A binder for this site on the Phytoplasma septation protein SpoVG faces a mixed chemical problem. Greasy and aromatic side chains lie along strands, among charged residues and polar backbone groups, so a nanobody must cover the oily parts while replacing the hydrogen bonds that buried polar groups would otherwise make with water. The structures here are computed, and every effect on binding is a prediction drawn from them, not a measurement.

Target sequence: MGTFENEDSQSNLQVTNVKVNLYPNSKTRLRGKASITLNDCFVVHGIKIIEGERSLFIAMPSTKNSKGVYIDIAHPITQETRQMIEEECKKVFQEVTENNSQLEGNGPIEDDILSV

Starting nanobody: EVQLVESGGGLVQPGRSLTLSCAASGFIVHIYAMGWYRQAPGKQRELVAAIIFEIINYADSVKGRFTISRDNAKNSIYLQMNSLRPEDTALYYCAKGEPFYWTPILKGTNLYWGQGTQVTVSS

Structure prediction before any mutation:
């Protein structure tokens, strides 16, 4: 059966996969990193999952340019996309945490980005 | 409703210090990119400093003299301005960007602005 009736002339961005690496031993508020797959065809790495005072937050990947300024690599430009990414990352973070109470992530954490 | 209320501006002599405050309501400052902009007469509004979580960006012209900070309990951001110069004379605005990314606060687009507080540095 084809998917013709689901063809959309407007691009509806969807998070189709999330992979979370946990950082339970971090000395900072960093709790994990996420990679998201958009529409099964594009991956964004380096999304940070950060413990705030009352809840978790995410930070989009950024880099430091030649002038020492932190700038975004990839980010949403609509509120709907922002909320979708945040919700999906938090959901998977919680699922991974609940299923994996003592496991480390796939790789070691770099120096935390929140200590500066 | 979102509100940003700046205070702390004034007339000071060169070399002196001022602290600007921006009290926010209607949102949690901690998760938003927040910043200070300034506009001198006849000039474009320019970014001075911005903060998101614990990461800070400064304009080159103020590095080493100005410090942005955040007090989560008071839901406020501050700008400590040391070694003030006549060219720091401007109307200083608190600005609210988007949560968890930099681009709006760095580009000056789609920001919520406070009313501004005047800083005049004159001998």
């Amino acid at each position: 059966m084809g998917t013709f009736e689901n063809e959309d002339s407007q691009s509806n961005l969807q998070v189709t996969n999330v992979k979370v690496n946990l950082y339970p031993n971090s000395k900072t508020r960093l709790r994990g990193k996420a990679s998201i797959t958009l529409n099964d065809c594009f991956v964004v790495h380096g999304i940070k999952i950060i413990e705030g005072e009352r809840s978790l937050f995410i930070a989009m990947p950024s880099t430091k340019n030649s002038k020492g300024v932190y700038i975004d690599i990839a980010h949403p430009i609509t509120q709907e996309t922002r909320q979708m990414i945040e919700e999906e990352c938090k959901k998977v973070f919680q699922e991974v945490t609940e299923n994996n109470s003592q496991l480390e992530g796939n790789g070691p954490i770099e120096d935390d980005i929140l200590s500066v | 409703e979102v509100q940003l209320v700046e205070s702390g501006g004034g007339l000071v002599q060169p070399g002196r210090s001022l602290t600007l405050s921006c009290a926010a309501s209607g949102f949690i400052v901690h998760i938003y990119a927040m910043g200070w902009y300034r506009q001198a007469p006849g000039k474009q509004r320019e970014l001075v400093a911005a903060i998101i979580f614990e990461i800070i960006n400064y304009a080159d012209s103020v590095k080493g003299r100005f410090t942005i900070s955040r007090d989560n309990a008071k839901n406020s951001i501050y700008l400590q301005m040391n070694s003030l110069r006549p060219e720091d004379t401007a109307l200083y605005y608190c600005a609210k960007g988007e949560p968890f990314y930099w681009t709006p606060i760095l580009k000056g687009t789609n920001l919520y602005w406070g009313q501004g507080t005047q800083v005049t540095v004159s001998s």

Numbering runs sequentially along each chain, without an antibody scheme, and residues belong to the binder unless marked as the target's. Each design modifies the best design so far, initially the starting nanobody, and replacements carry forward only where stated.

## Design 1: CDR3 aromatics

With F100->G, Y101->S and W102->F, would the binder hold the target more firmly? No, less firmly, by prediction. Originally F100 lies against target I58, R82 and E86, Y101 against target M60, D72, H75 and P76, and W102 along target Y70 to D72. The variant cannot be placed reliably, and no single replacement can be blamed.

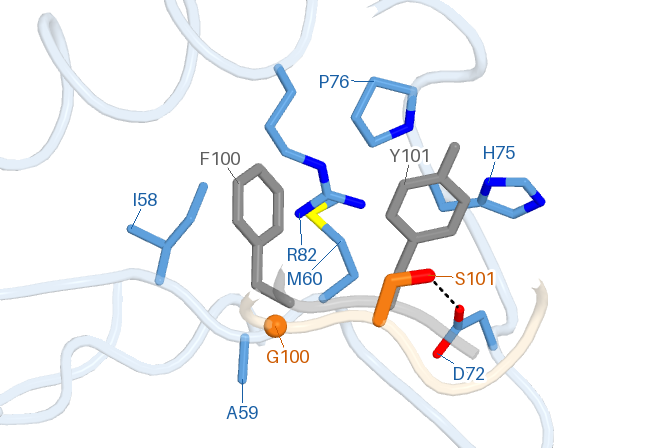
F100->G and Y101->S near target I58, M60 and H75, with old side chains gray, new ones orange and target residues blue. These views use one predicted model apiece and draw its polar contacts as dashes; the text counts only contacts that most of the models share.

## Design 2: two amides

What do E98->Q and Y101->N do to predicted affinity? They reduce it sharply. E98 has no stable contact here, while Y101 both packs and hydrogen bonds to the backbone of target P76. The new arrangement is uncertain, but a small amide plausibly cannot fill the ring's space.

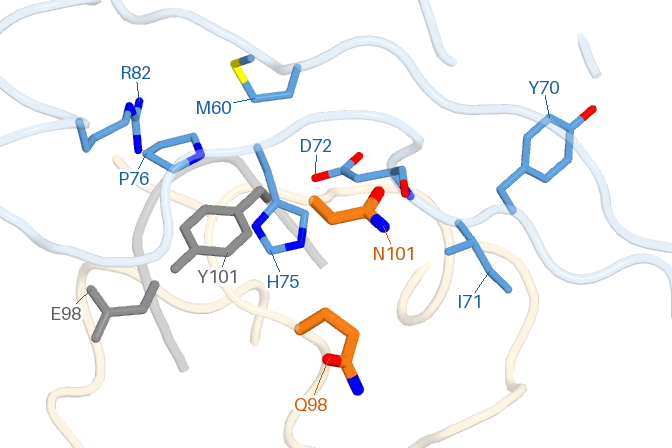
Y101->N and E98->Q near target M60, H75, P76 and R82.

## Design 3: larger rings

Does predicted binding get worse or better with I31->W and I55->F? Most likely neither. W31 keeps target F57 and adds target R29 and G52, while F55 stays on target Y70. The binder shifts, and F53 loses target I50, F57 and A59 as P99 and F100 pick them up, so gains and losses may cancel.

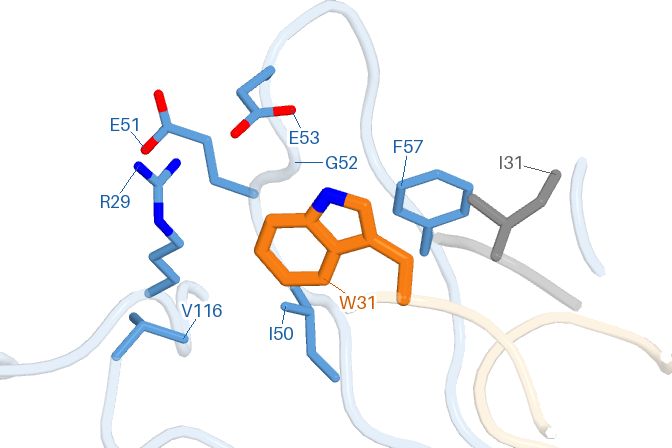
I31->W near target R29, G52 and F57.

## Design 4: three isoleucines

Would I28->E, I31->G and I55->L give a firmer hold? Yes, the modelled hold is firmer. Where I28 has no lasting contact, E28 hydrogen bonds to the backbone of target E53 and R54. G31 only grazes target F57, and L55 keeps target Y70. A carboxylate suits exposed backbone NH groups, which may explain the gain, though E28 is not tested alone. This becomes the best design so far.

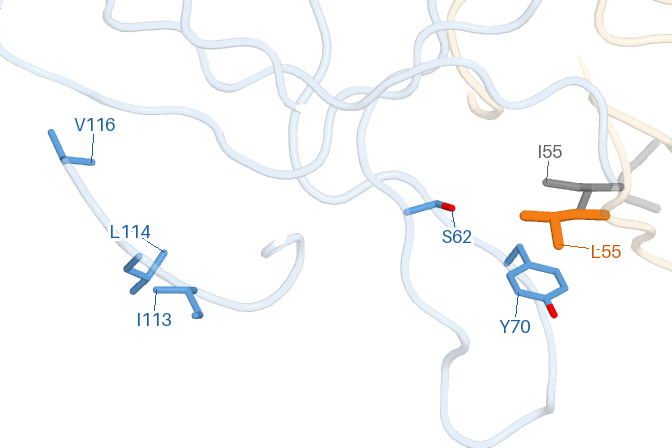
I55->L near target S62, Y70 and V116.

## Design 5: positions 57 and 99

How do N57->L and P99->D affect predicted affinity? They lower it greatly. N57 rests on target V69 and Y70 and hydrogen bonds to the latter's backbone, whereas P99 has no steady partner. Leucine's side chain cannot make such a bond, a possible cost, but no dependable pose emerges to confirm it.

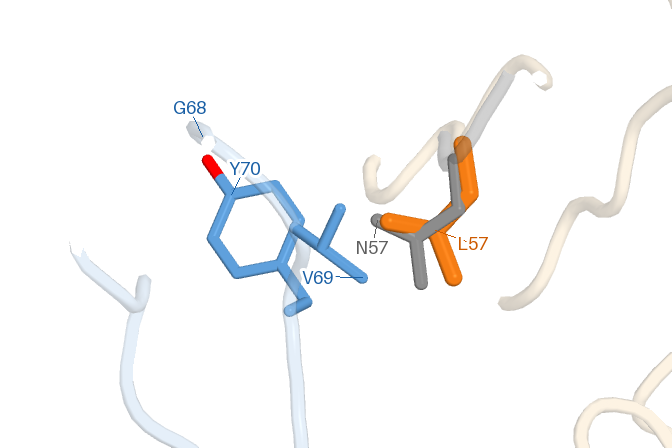
N57->L overlaid on the earlier pose, near target G68, V69 and Y70.

## Design 6: positions 32 and 103

Is binding expected to be worse or better with Y32->N and T103->I? Much worse, most likely. Y32 has no consistent contact, but T103 hydrogen bonds to target D72 and H75. Isoleucine keeps the branching without the hydroxyl, which may suit those polar neighbors poorly. The variant's own contacts are unresolved.

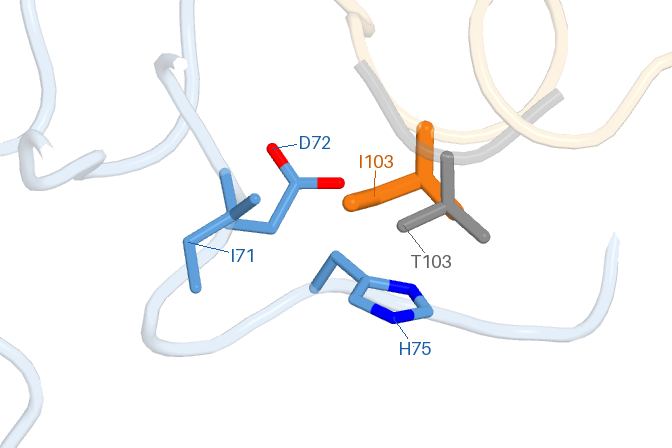
T103->I overlaid on the earlier pose, near target I71, D72 and H75.

## Design 7: positions 31 and 101

Given G31->W and Y101->F, would the binder hold on more firmly? No, about as firmly as before, by prediction. W31 reaches target R29, G52 and F57, while F101 keeps target D72 and H75 and trades target M60 for R82. The binder shifts, and E28 loses its bond to target R54. The tyrosine hydroxyl seems dispensable, unless W31 masks its loss.

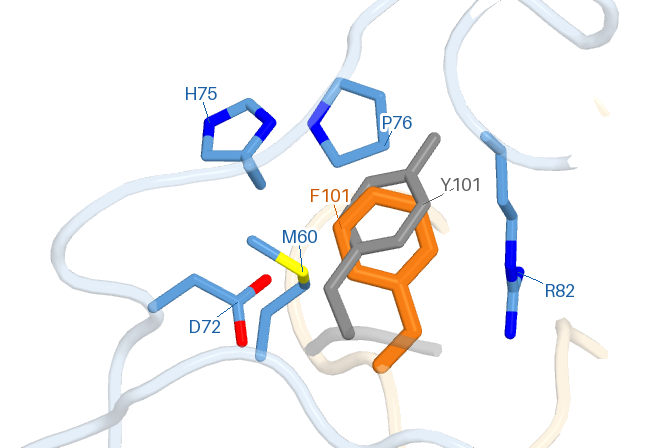
Y101->F near target M60, D72, H75 and R82.

## Design 8: three hydrophobic replacements

What do F53->I, P99->F and T103->L do to computed affinity? They reduce it. I53 keeps target I50 but exchanges target R29 and L30 for A59. F99 meets target R82, which F100 loses. L103 retains the backbone bond to target D72 but drops the side-chain bonds to target D72 and H75, again suggesting a role for threonine.

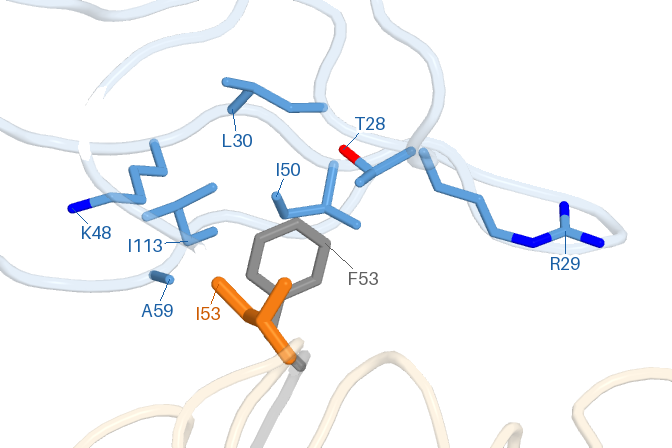
F53->I near target R29, L30, I50 and A59.

## Design 9: positions 31, 100 and 103

Does modelled binding get worse or better with G31->D, F100->L and T103->S? Far worse, most likely. Beforehand, G31 skims target F57, F100 touches target I58, R82 and E86, and T103 bonds to target D72 and H75. Serine preserves a hydroxyl, yet the variant finds no convincing pose, so contacts cannot identify the cause.

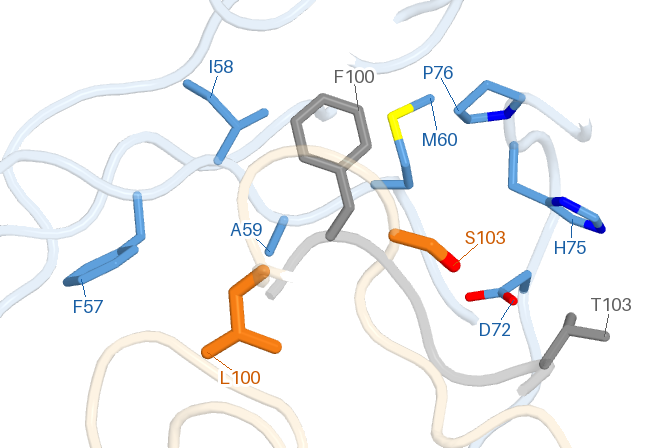
F100->L and T103->S overlaid on the earlier pose, near target I58, M60, D72 and H75.

## Design 10: neighbors in CDR2

Would E54->A and L55->T tighten the predicted hold? No, they loosen it. A54 gives up the contact with target T28, while T55 still touches target Y70. Shorter side chains may bury less surface, and a new salt bridge from E28 to target R54 evidently does not compensate.

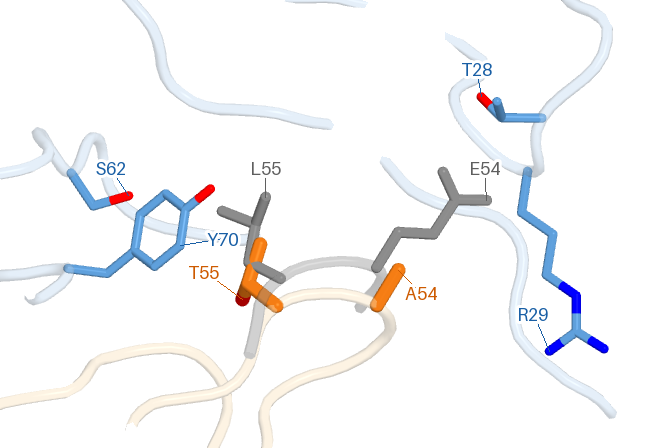
L55->T and E54->A near target T28 and Y70.

## Design 11: a ring and a charge

What happens to predicted affinity with G31->Y and L55->K? It rises. Y31 settles on target G52 and F57, where glycine made little contact, and Y32 and P99 also reach target F57. K55 stays on target Y70 despite the like charge of nearby target K48. The added packing or lysine's long chain could be responsible. This is now the best design so far.

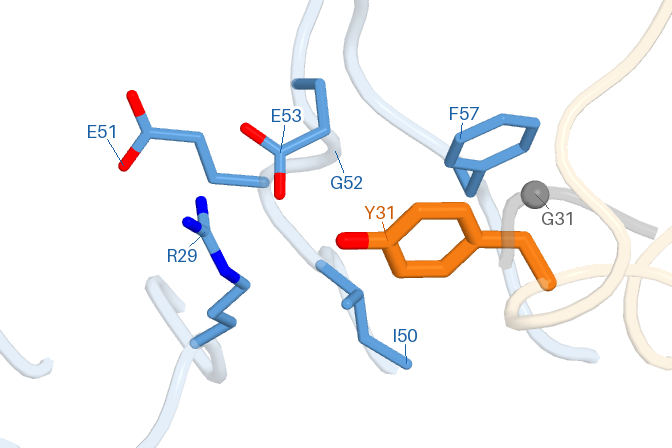
G31->Y near target G52 and F57.

## Design 12: positions 28, 31 and 100

Is predicted binding worse or better with E28->D, Y31->F and F100->T? Much worse, most likely. E28 packs against target E53, whereas the shorter D28 puts its charge close to that acid, suggesting repulsion. F31 keeps the tyrosine's contacts. T100 loses target I50 and F57 but hydrogen bonds to target R82 and the backbone of target I58, so its share is unclear.

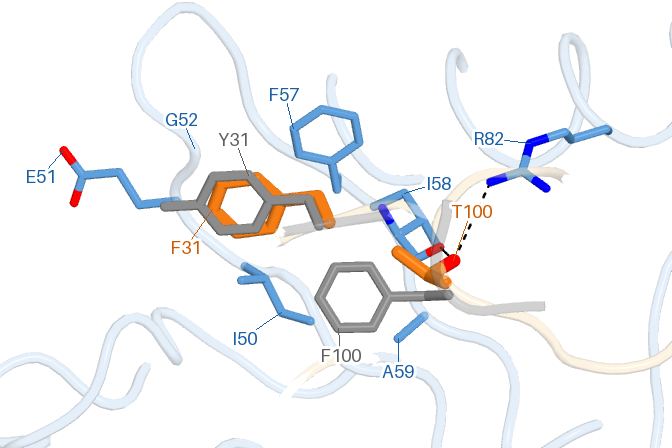
F100->T and Y31->F near target G52, F57, I58 and R82.

## Design 13: positions 101 and 102

With Y101->Q and W102->R, would the binder grip more firmly? No, far less firmly in the prediction. Y101 covers target M60, P76 and R82, and W102 covers target Y70 and I71. Flexible polar chains probably substitute poorly for these broad rings, although the variant's placement is uncertain.

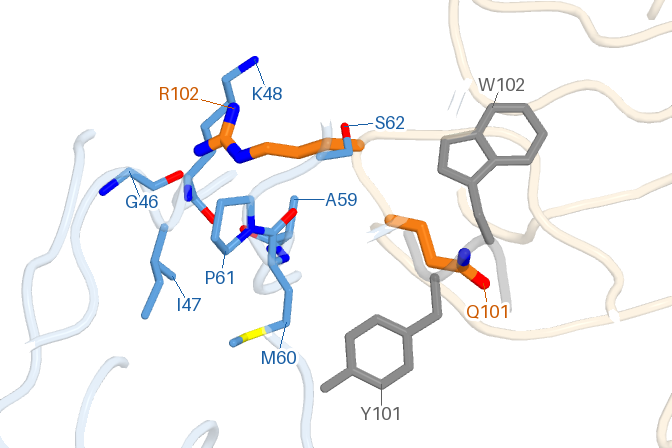
W102->R and Y101->Q overlaid on the earlier pose, near target K48, A59 and M60.

## Design 14: positions 31 and 99

What do Y31->H and P99->W do to expected affinity? They cut it sharply. H31 keeps target F57 but loses target G52. W99 leans on target R82, giving up proline's backbone bond to it and its contact with target F57. Y101 also loses target R82, so the bulky indole may be disturbing the loop.

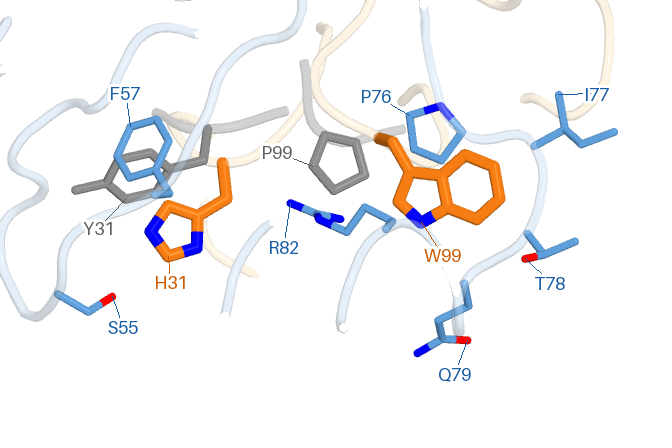
P99->W and Y31->H near target F57, Q79 and R82, with the old binder overlaid on the new pose.

## Design 15: three smaller side chains

Does computed binding get worse or better with E28->T, Y31->L and K55->G? Far worse, most likely. T28 still touches target E53, but L31 loses target G52, G55 hardly reaches target Y70, and Y32 leaves target F57. Several modest packing losses may be adding up.

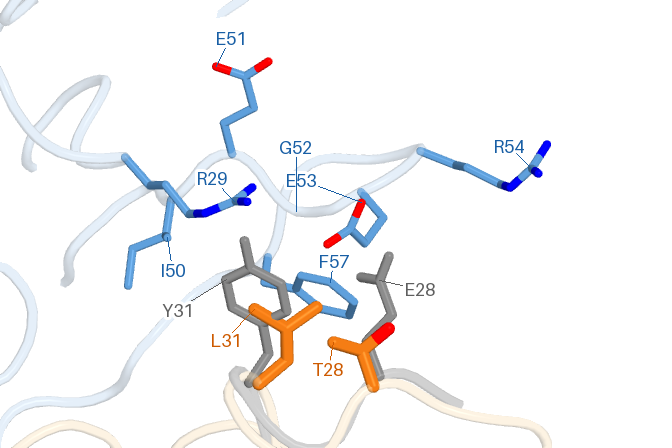
Y31->L and E28->T near target G52, E53 and F57.

## Design 16: positions 57 and 98

Would N57->L and E98->Y make the predicted hold firmer? No, much weaker. In the best design so far, E98 forms a salt bridge with target R82 and N57 bonds to the backbone of target Y70. No trustworthy pose results, but neither new side chain has the chemistry to reproduce the old interaction.

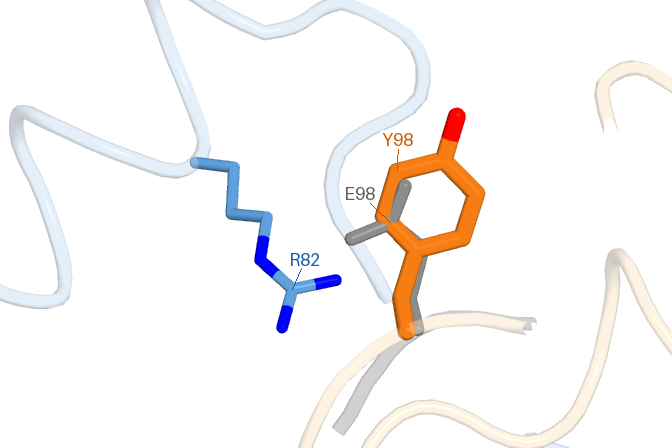
E98->Y overlaid on the earlier pose, beside target R82.

## Design 17: positions 98 and 106

How do E98->D and L106->R change modelled affinity? They reduce it greatly. Aspartate keeps the charge but may fall short of target R82, and arginine puts a large cation where L106 just brushes target Y70 and I71. Both explanations are tentative, since the new geometry is unsettled.

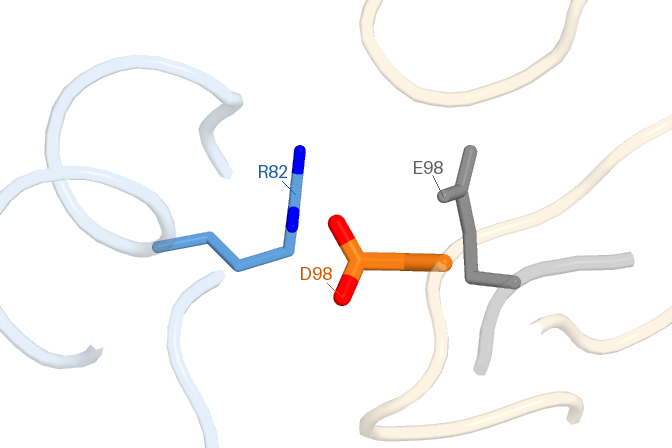
E98->D beside target R82.

## Design 18: two glycines

Does predicted binding get worse or better with Y31->G and F100->G? Far better, most likely. Position 31 gives up most of its contact with target G52 and F57. Position 100 leaves target I50, F57 and A59 but regains a backbone-to-backbone hydrogen bond with target M60, while E28 again bonds to the backbone of target E53 and R54. Removing both rings may let the loops seat more closely. F100->G also appears in design 1, so its companions evidently matter. This becomes the best design so far.

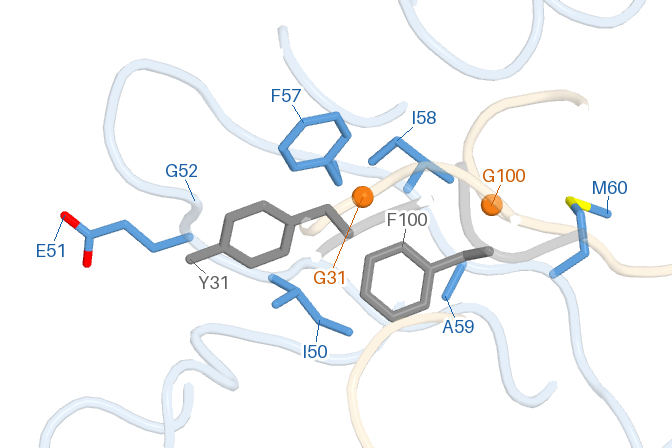
F100->G and Y31->G near target G52, F57, A59 and M60.

## Design 19: positions 56 and 99

With I56->A and P99->E, would the binder hold on more firmly? No, it is expected to hold less firmly. Position 56 only grazes target Y70 either way. E99 trades proline's contact with target R82 for target F57 and a bond to the backbone of target I58, but approaches target E86, where repulsion may outweigh those gains.

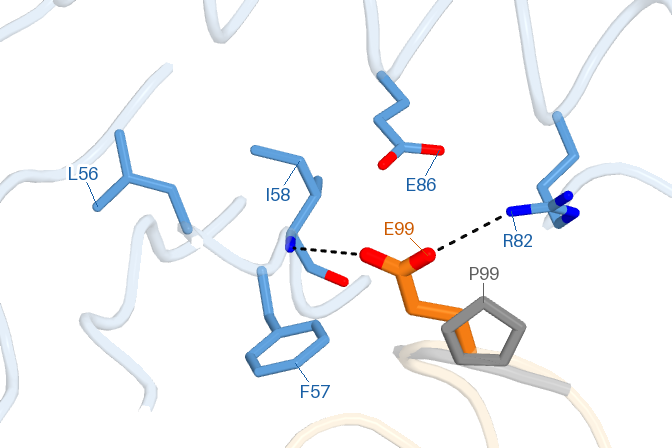
P99->E near target F57, I58, R82 and E86.

## What this target wants

The best design overall is design 18, predicted to bind far better than the start, with a confidently modelled interface. Its net replacements are I28->E, I31->G, I55->K and F100->G.

Final nanobody: EVQLVESGGGLVQPGRSLTLSCAASGFEVHGYAMGWYRQAPGKQRELVAAIIFEKINYADSVKGRFTISRDNAKNSIYLQMNSLRPEDTALYYCAKGEPGYWTPILKGTNLYWGQGTQVTVSS

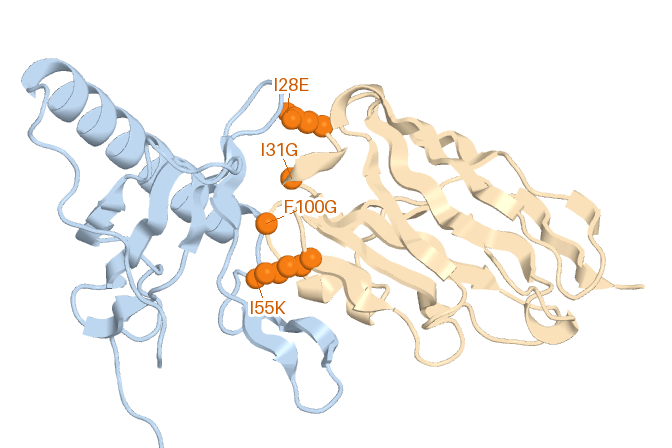
The whole final complex, with the target pale blue, the binder pale orange and side chains that differ from the start as orange spheres.

The predictions favor a CDR3 that combines backbone hydrogen bonds with aromatic packing: G100 paired with target M60, a ring at 101 against target H75 and P76, W102 on target Y70 and D72, and T103 bonded to target D72 and H75. Beside these, they favor E98 and P99 at target R82.

In the other loops, they favor glutamate at 28 for the backbone of target E53 and R54, and asparagine at 57 for that of target Y70. Y32 and F53 cover target F57, and a long side chain at 55 rests on target Y70. Position 31 accepts several sizes but does best as glycine together with G100.

Since the replacements come in groups, the cautions are inferences: avoid polar non-aromatic residues at 101 and 102, hydrophobic ones at 57 and 103, shortened acids at 28 and 98, and bulk or negative charge at 99. On this surface, the predictions favor well-placed hydrogen bonds to the target's backbone over simply adding larger side chains.